# An antibody Fv against a YdaS/YdaT antitoxin

The target was a YdaS/YdaT antitoxin from a Stenotrophomonas toxin-antitoxin system, or possibly one domain of it.

Target sequence: MDLLTFISDPERKRRLAALTGSSEGYLWQCATGWRNKKPSHTLARKIHLASIEISRSLECEPLSLSAIRPDIWSAEIA

Starting antibody Fv: VH: QVQLVQSGAEVKKPGASVKVSCRASGYTSTNDNVHWVRQAPGQGLEWMGWSSVSNGVTNYTQKFQGRVTLTTDTSINTAYMELSRLRPDDTAVYYCARESGDDEGGDDSIPWGQGTLVTVSS VL: QSVLTQPPSASGSPGQSVTISCTGTSNDLLAYEYVSWYQHHPGKAPKLMIYENSKRASGVPDRFSGSKSGNTASLTVSGLQAEDEADYYCNSLANATTEVFGGGTKLTVL

Co-folded model of the target and the binder:
Amino acid sequence: MDLLTFISDPERKRRLAALTGSSEGYLWQCATGWRNKKPSHTLARKIHLASIEISRSLECEPLSLSAIRPDIWSAEIA
Amino acid sequence: QVQLVQSGAEVKKPGASVKVSCRASGYTSTNDNVHWVRQAPGQGLEWMGWSSVSNGVTNYTQKFQGRVTLTTDTSINTAYMELSRLRPDDTAVYYCARESGDDEGGDDSIPWGQGTLVTVSS
Amino acid sequence: QSVLTQPPSASGSPGQSVTISCTGTSNDLLAYEYVSWYQHHPGKAPKLMIYENSKRASGVPDRFSGSKSGNTASLTVSGLQAEDEADYYCNSLANATTEVFGGGTKLTVL
């Protein structure tokens, strides 16, 4: 699950914005890499934790840290 | 680079309210959360909550829900913390801190305001 | 619920090293979360010293170092100087929306 796929669902996007304090537009910019936008290390951690909470209530796959910031966290840790 | 300037010290009576301002100067990112932290005399730092500059969402610890209101005014780059029904044990120095959600803002620097002393006594 | 426990005090002589611990009290909080360390001199704003367990904030001398193992984080101050006398706080996300500070450690330089 990548960030763009996660926020393609309007309810997941709305809840992610509400839990992290990030605007939906900013989340979209991070998901698409618009003008090289990337979430901060702390916001990436918040997105990860929020996605776990959302995944339980909406029964979807959560976002891994490597899916949000692959330059910081390696995908080899599954 | 970003500097946070808070409003001046306040003396209040029990039952009153106080509103502390936190104005940012310098370049700020578009996706920031403003945190509020207090320290009562002889106590440690106590995290109170945050407000989002971008979407207005707020979160408080359960201890402060119902008494604290956090707001932002983006037109003047200012965040506010209002605490109601003040008690003597709300006497503390109140700090704001601005967390950037943008990677360019960096996690290696978190600006803090200078603190605002609020004294609650009869 | 989520509490970070620090010793209330620590001390060392000038030039020595001191280590301050921070232990999560529930559900191995620090085993899976990043820790920051703040220095607080009375009358000044808290200052970020260490973020992401071990990274030094801008302008922080390399005699300050951090580590984390399991549910315990550590701040080590080597080459102690008089100016290092301050309160030190660990800080962590408790969940996506909340944060927590440790109770603080008063560091005395003897």

Numbering ran sequentially along each chain, without an antibody scheme. The target's site comprised a helix end and turn (Ala17 to Ser23), a basic loop (Lys37 to Ser40), and a helix bearing Arg45, Lys46 and a nonpolar patch around Leu49. All structures were computer models, and all binding effects were predicted from them rather than measured. Each step mutated the working design, the best one so far.

## Contacts from both chains

In step 1, heavy-chain Asn33Asp with light-chain Tyr34Val greatly reduced predicted binding. Asn33 had hydrogen-bonded to the backbone of target Thr20, while Tyr34 lay against target Arg45 and Trp73. The variant could not be placed reliably, perhaps because it put a charge beside backbone and gave up a broad ring.

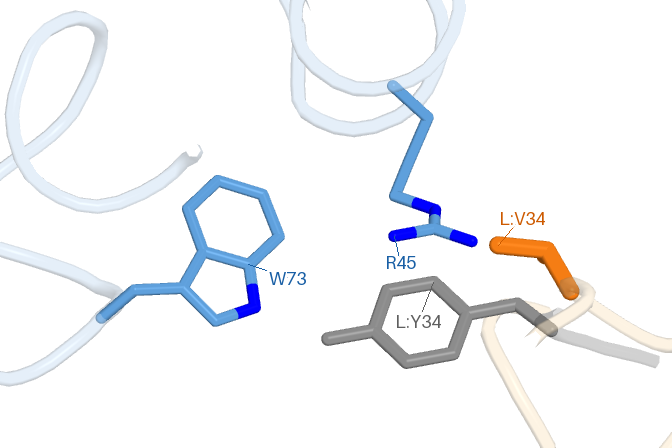
Light-chain Tyr34Val overlaid on the earlier pose, with the old side chain gray, the new one orange, and target Arg45 and Trp73 blue. Only one of the repeated predictions is pictured each time, with dashes for its possible hydrogen bonds; the description keeps to bonds found in a majority of the models.

The step 2 variant, light-chain Tyr34Phe and Thr97Glu, was predicted to bind much less strongly. No dependable complex emerged. Phenylalanine could not keep the hydrogen bond to target Trp73, and glutamate plausibly suited nonpolar target Leu19 less well than threonine had.

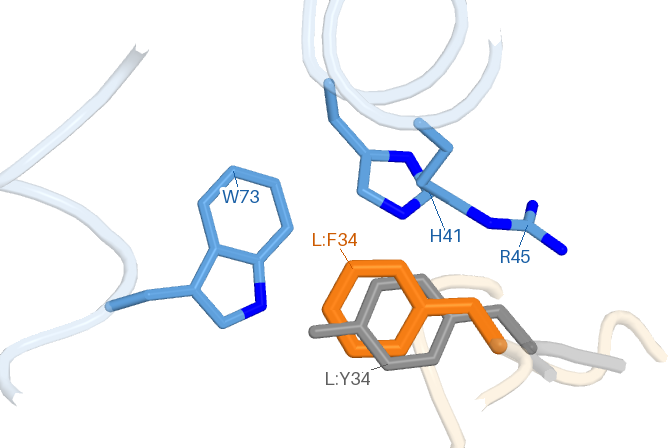
Light-chain Tyr34Phe with target His41, Arg45 and Trp73.

In step 3, the heavy-chain Asn33Lys, Ser54Ala and Asp102Asn mutant was expected to bind far less avidly than the working design. Its placement was uncertain. The mutations endangered hydrogen bonds to the backbone of target Thr20, Gly21 and Ser23, and removed the charge paired with target Lys37.

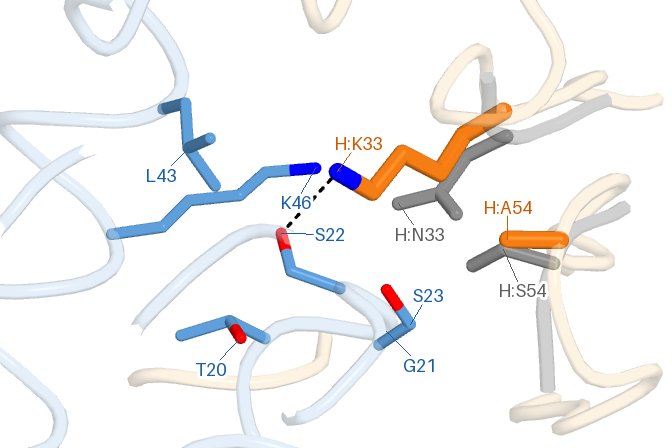
Heavy-chain Asn33Lys and Ser54Ala with target Thr20 to Ser23.

For step 4, heavy-chain Ser54Gln, Asn55Thr and Gly101Trp, computed affinity went sharply down. Ser54 and Asn55 had bonded to the target's turn, and the Gly101 backbone to target Tyr26 and Ser40. Tryptophan may have been too bulky, but no trustworthy structure supported this.

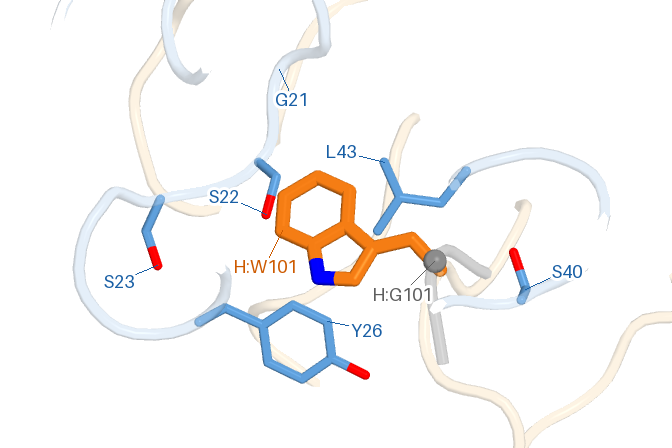
Heavy-chain Gly101Trp with target Tyr26, Ser40 and Leu43.

In step 5, heavy-chain Asn31His with light-chain Ala96Val boosted predicted binding. His31 stayed against target Tyr26 but lost the hydrogen bonds to Ser22 and Ser23. Val96 covered target Leu49 and Ala50 as alanine had, perhaps more fully. Light-chain packing against target Trp73 and Lys46 faded, so the contacts explained the gain poorly. Both mutations entered the working design.

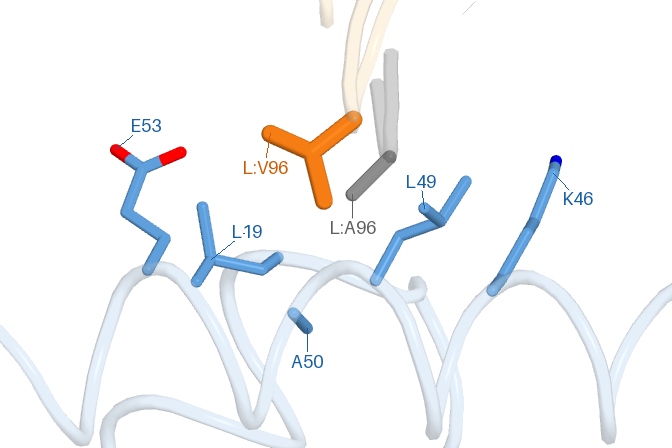
Light-chain Ala96Val with target Leu19, Leu49 and Ala50.

## The basic loop and neighbouring surfaces

The step 6 variant, heavy-chain Val57Asn and Asp103Ser, was predicted to bind less strongly. Asn57 traded packing against target Ala18 for a hydrogen bond to its backbone. Ser103 added a bond to the backbone of target Lys38 but surrendered the salt bridge to Arg69. The new bonds apparently did not repay the combined losses.

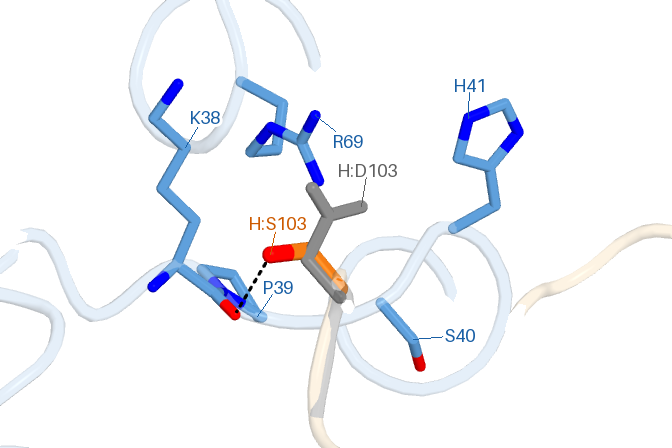
Heavy-chain Asp103Ser with target Lys38 and Arg69.

In step 7, the heavy-chain His31Asp, Ser100Gln and Asp103Glu mutant was expected to hold the target far more weakly. No binding mode was convincing. Aspartate removed the ring beside target Tyr26, and the longer side chains may have disturbed backbone bonds to target Ser40 and Lys38.

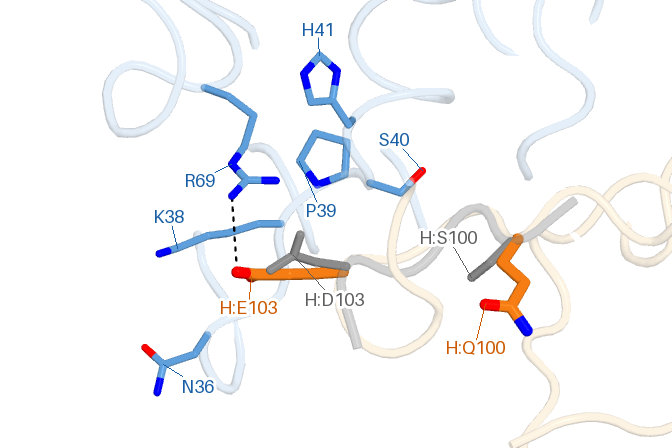
Heavy-chain Asp103Glu and Ser100Gln with target Lys38, Ser40 and Arg69.

For step 8, heavy-chain Asp102Ser with light-chain Leu93Val and Val96Pro, computed affinity fell steeply. The new geometry was unresolved. Leu93 had only grazed the target, so likelier causes were losing the charge facing target Lys37 or constraining the binder loop beside target Leu49 with proline.

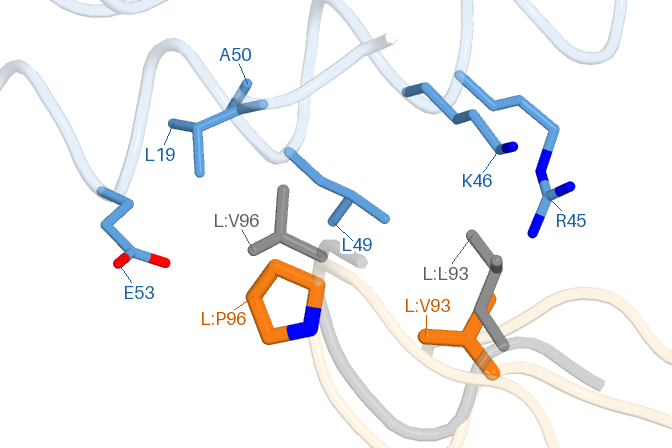
Light-chain Val96Pro and Leu93Val overlaid on the earlier pose, with target Lys46, Leu49 and Ala50.

In step 9, heavy-chain Asp107Tyr with light-chain Thr97Asn greatly weakened predicted binding. Asp107 had hydrogen-bonded to target His41 and Thr42 at the start of a helix, where exposed backbone amides generally welcome a carboxylate. Tyrosine probably could not substitute, and asparagine offered target Leu19 less nonpolar surface, though the variant's contacts remained unknown.

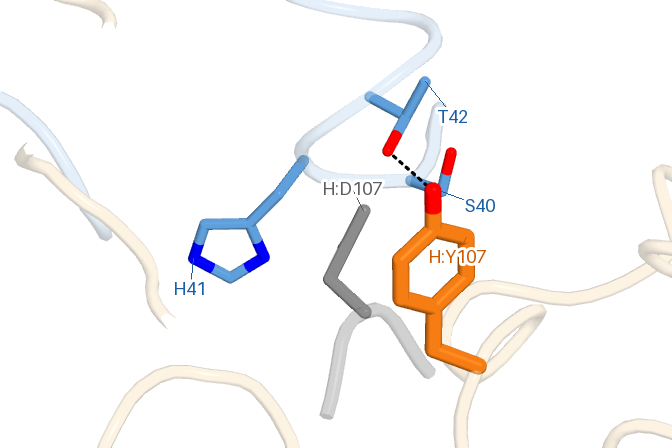
Heavy-chain Asp107Tyr with target Ser40, His41 and Thr42.

The step 10 variant, light-chain Leu30Ile and Leu93Tyr, bound less strongly in the predictions. Ile30 still met target Leu49, Tyr93 reached Lys46 and Leu49, and light-chain Tyr34 gained packing. However, hydrogen bonds disappeared between Tyr34 and target Trp73, and between heavy-chain Asp107 and target Thr42. The added bulk may have shifted the interface.

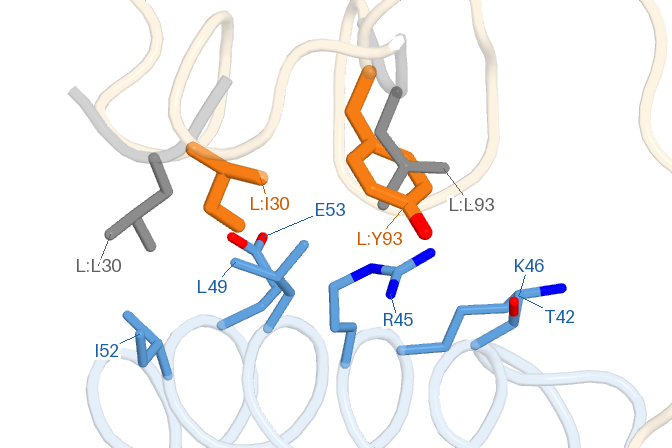
Light-chain Leu93Tyr and Leu30Ile with target Thr42, Lys46 and Leu49.

## Around the turn and the helix face

In step 11, the heavy-chain His31Arg, Ser52Lys and Ser54Asn mutant was expected to bind far less avidly. It found no reliable orientation. His31 had rested on target Tyr26, and both serines had bonded to the backbone of target Gly21, a close approach that probably left little room for lysine.

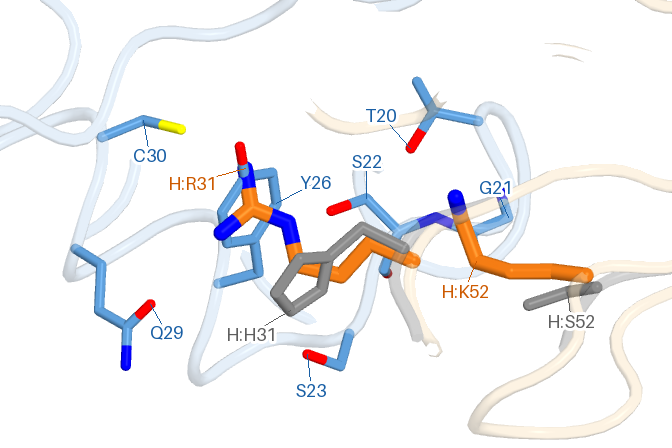
Heavy-chain Ser52Lys and His31Arg overlaid on the earlier pose, with target Gly21 and Tyr26.

For step 12, heavy-chain Asp103Ser with light-chain Tyr32Arg, computed affinity stayed about level. Ser103 again exchanged the bridge to target Arg69 for a bond to Lys38. Tyr32 had lacked a steady partner, whereas the Arg32 backbone bonded to target Arg45, which also gained a salt bridge from light-chain Glu33. Gains and losses may have cancelled, and neither mutation was kept.

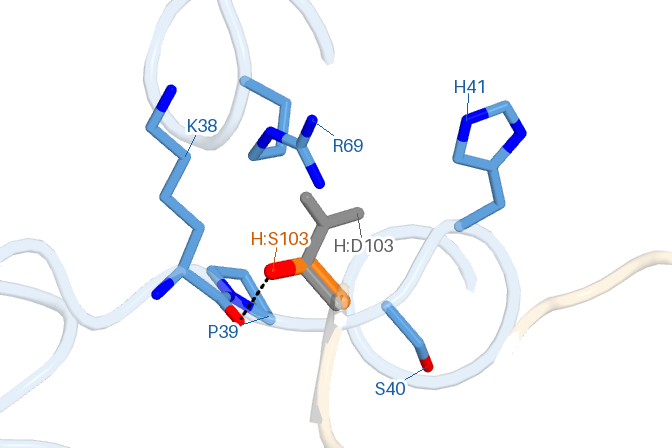
Heavy-chain Asp103Ser with target Lys38 to His41 and Arg69.

In step 13, heavy-chain Ser52Thr and Gly101Pro sharply reduced predicted binding. The complex could not be modelled with confidence. Proline lacks an amide hydrogen and may have broken the backbone pairing with target Ser40, while threonine's methyl may have crowded target Gly21.

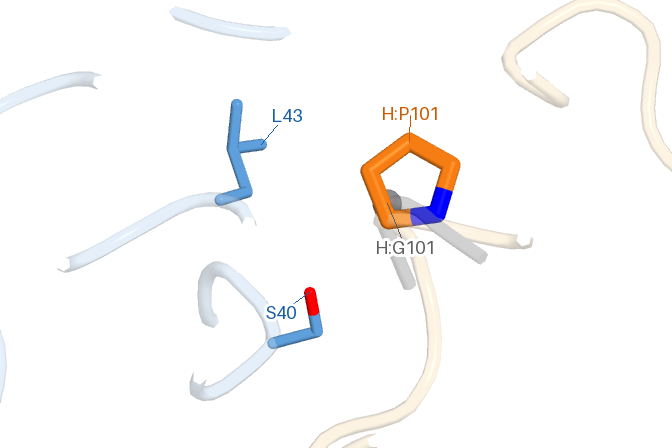
Heavy-chain Gly101Pro with target Ser40 and Leu43.

The step 14 variant, heavy-chain Asn33Phe and Gly101Ile with light-chain Leu93Met, was predicted to bind much more weakly. Its arrangement was unclear. Leu93 had made little contact, but phenylalanine could not replace the hydrogen bond to target Thr20, and branched isoleucine possibly strained the backbone beside target Ser40.

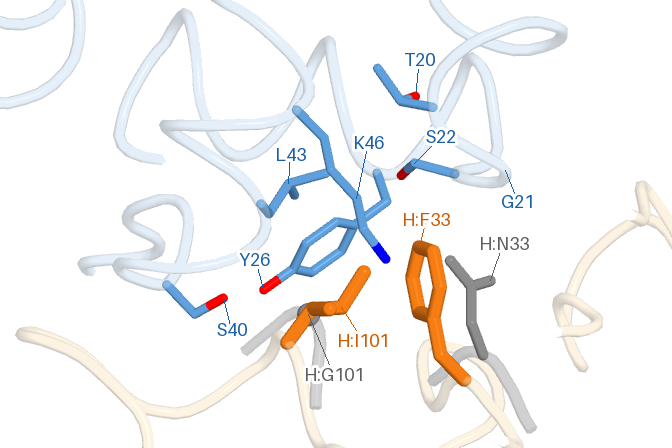
Heavy-chain Gly101Ile and Asn33Phe with target Thr20, Ser40 and Leu43.

In step 15, the mutant combining heavy-chain Gly101His and Asp103Ser with light-chain Tyr34Phe was expected to bind far more avidly. His101 preserved the backbone bond to target Ser40 and added packing against Gly21, Ser22 and Leu43. Ser103 repeated its earlier exchange. Phe34 lost the bond to target Trp73 but kept Arg45 and reached Leu65, while heavy-chain Glu99 gained packing against target Lys46.

All three mutations were carried forward. Histidine's compact, flat ring plausibly filled space that glycine had left empty, although no variant isolated it. The result also cast suspicion on light-chain Thr97Glu in step 2.

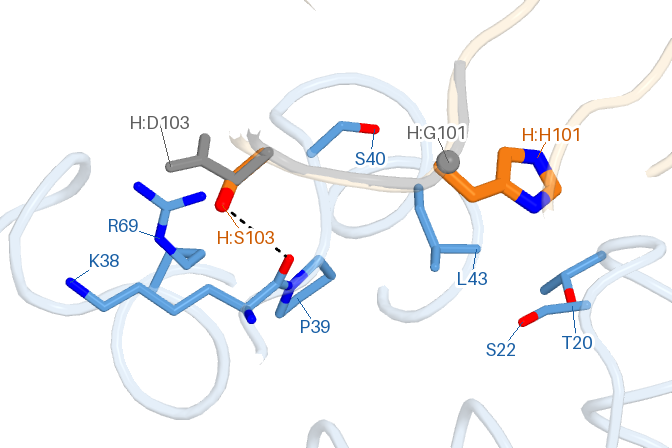
Heavy-chain Gly101His and Asp103Ser with target Ser22, Lys38, Ser40 and Leu43.

For step 16, heavy-chain Asn33Leu, Ser52Ala and His101Gly, computed affinity dropped steeply. Leu33 and Ala52 touched target Gly21 but made no hydrogen bonds, and heavy-chain Ser54 and Asn55 also lost bonds to the target backbone. Glycine regained a bond to target Tyr26 but forfeited histidine's packing. The contacts around the turn seemed to depend on one another.

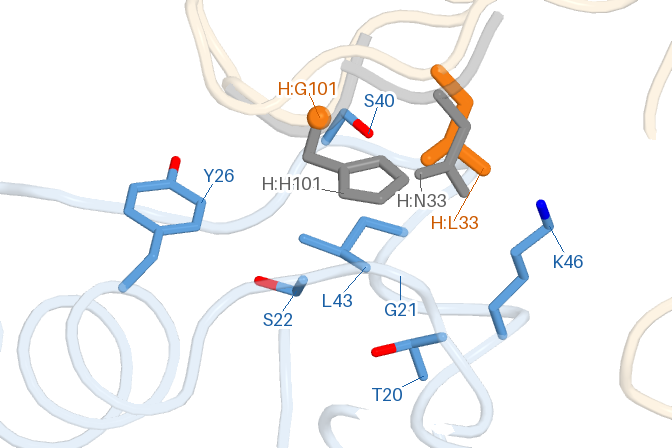
Heavy-chain His101Gly and Asn33Leu with target Thr20, Gly21, Tyr26 and Leu43.

In step 17, light-chain Leu30Ile and Val96Phe greatly reduced predicted binding. Ile30 retained target Leu49 and Ile52, while Phe96 kept Leu49 but exchanged Ala50 for Glu53. Heavy-chain Trp50 and Val57 lost their packing against target Thr20 and Ala18, respectively, suggesting that the large ring tilted the binder.

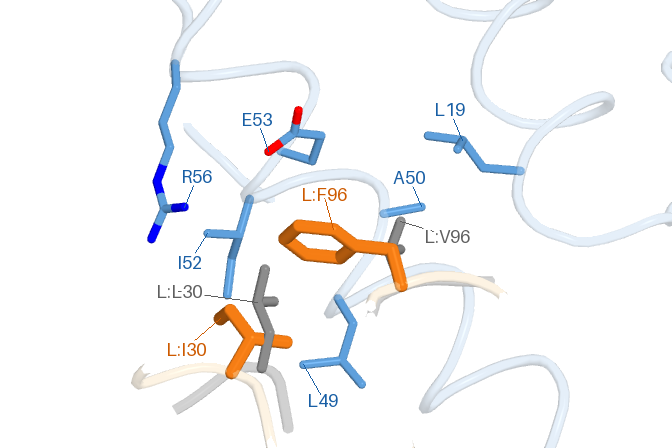
Light-chain Val96Phe and Leu30Ile with target Leu49, Ala50, Ile52 and Glu53.

## The whole interface

The best design came from step 15, with a confidently modelled interface and far better predicted binding than the start. It carried heavy-chain Asn31His, Gly101His and Asp103Ser, and light-chain Tyr34Phe and Ala96Val.

Final sequence: VH: QVQLVQSGAEVKKPGASVKVSCRASGYTSTHDNVHWVRQAPGQGLEWMGWSSVSNGVTNYTQKFQGRVTLTTDTSINTAYMELSRLRPDDTAVYYCARESHDSEGGDDSIPWGQGTLVTVSS VL: QSVLTQPPSASGSPGQSVTISCTGTSNDLLAYEFVSWYQHHPGKAPKLMIYENSKRASGVPDRFSGSKSGNTASLTVSGLQAEDEADYYCNSLANVTTEVFGGGTKLTVL

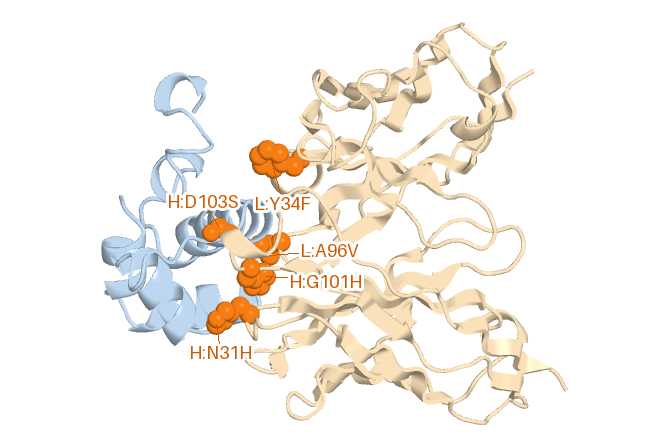
The final complex, with the target pale blue, the binder pale orange, and side chains differing from the start as orange spheres.

On the heavy chain, the predictions favored short polar residues, Asn33, Ser52, Ser54 and Asn55, bonding to the backbone around the target's turn, with rings at 31, 50 and 101 for packing. They favored keeping acidic Glu99, Asp102 and Asp107 opposite target Lys46, Lys37 and the helix start at His41, whereas position 103 could do without its charge. On the light chain, they favored Phe34 against target Arg45 and Leu65, moderately sized Leu30 and Val96 on the Leu49 patch, and Thr97 beside Leu19.

Because mutations always came in groups, these preferences remained inferences. The predictions argued against replacing the hydrogen-bonding residues at the turn, against proline, isoleucine or tryptophan at heavy-chain 101, and against large rings at light-chain 93 or 96.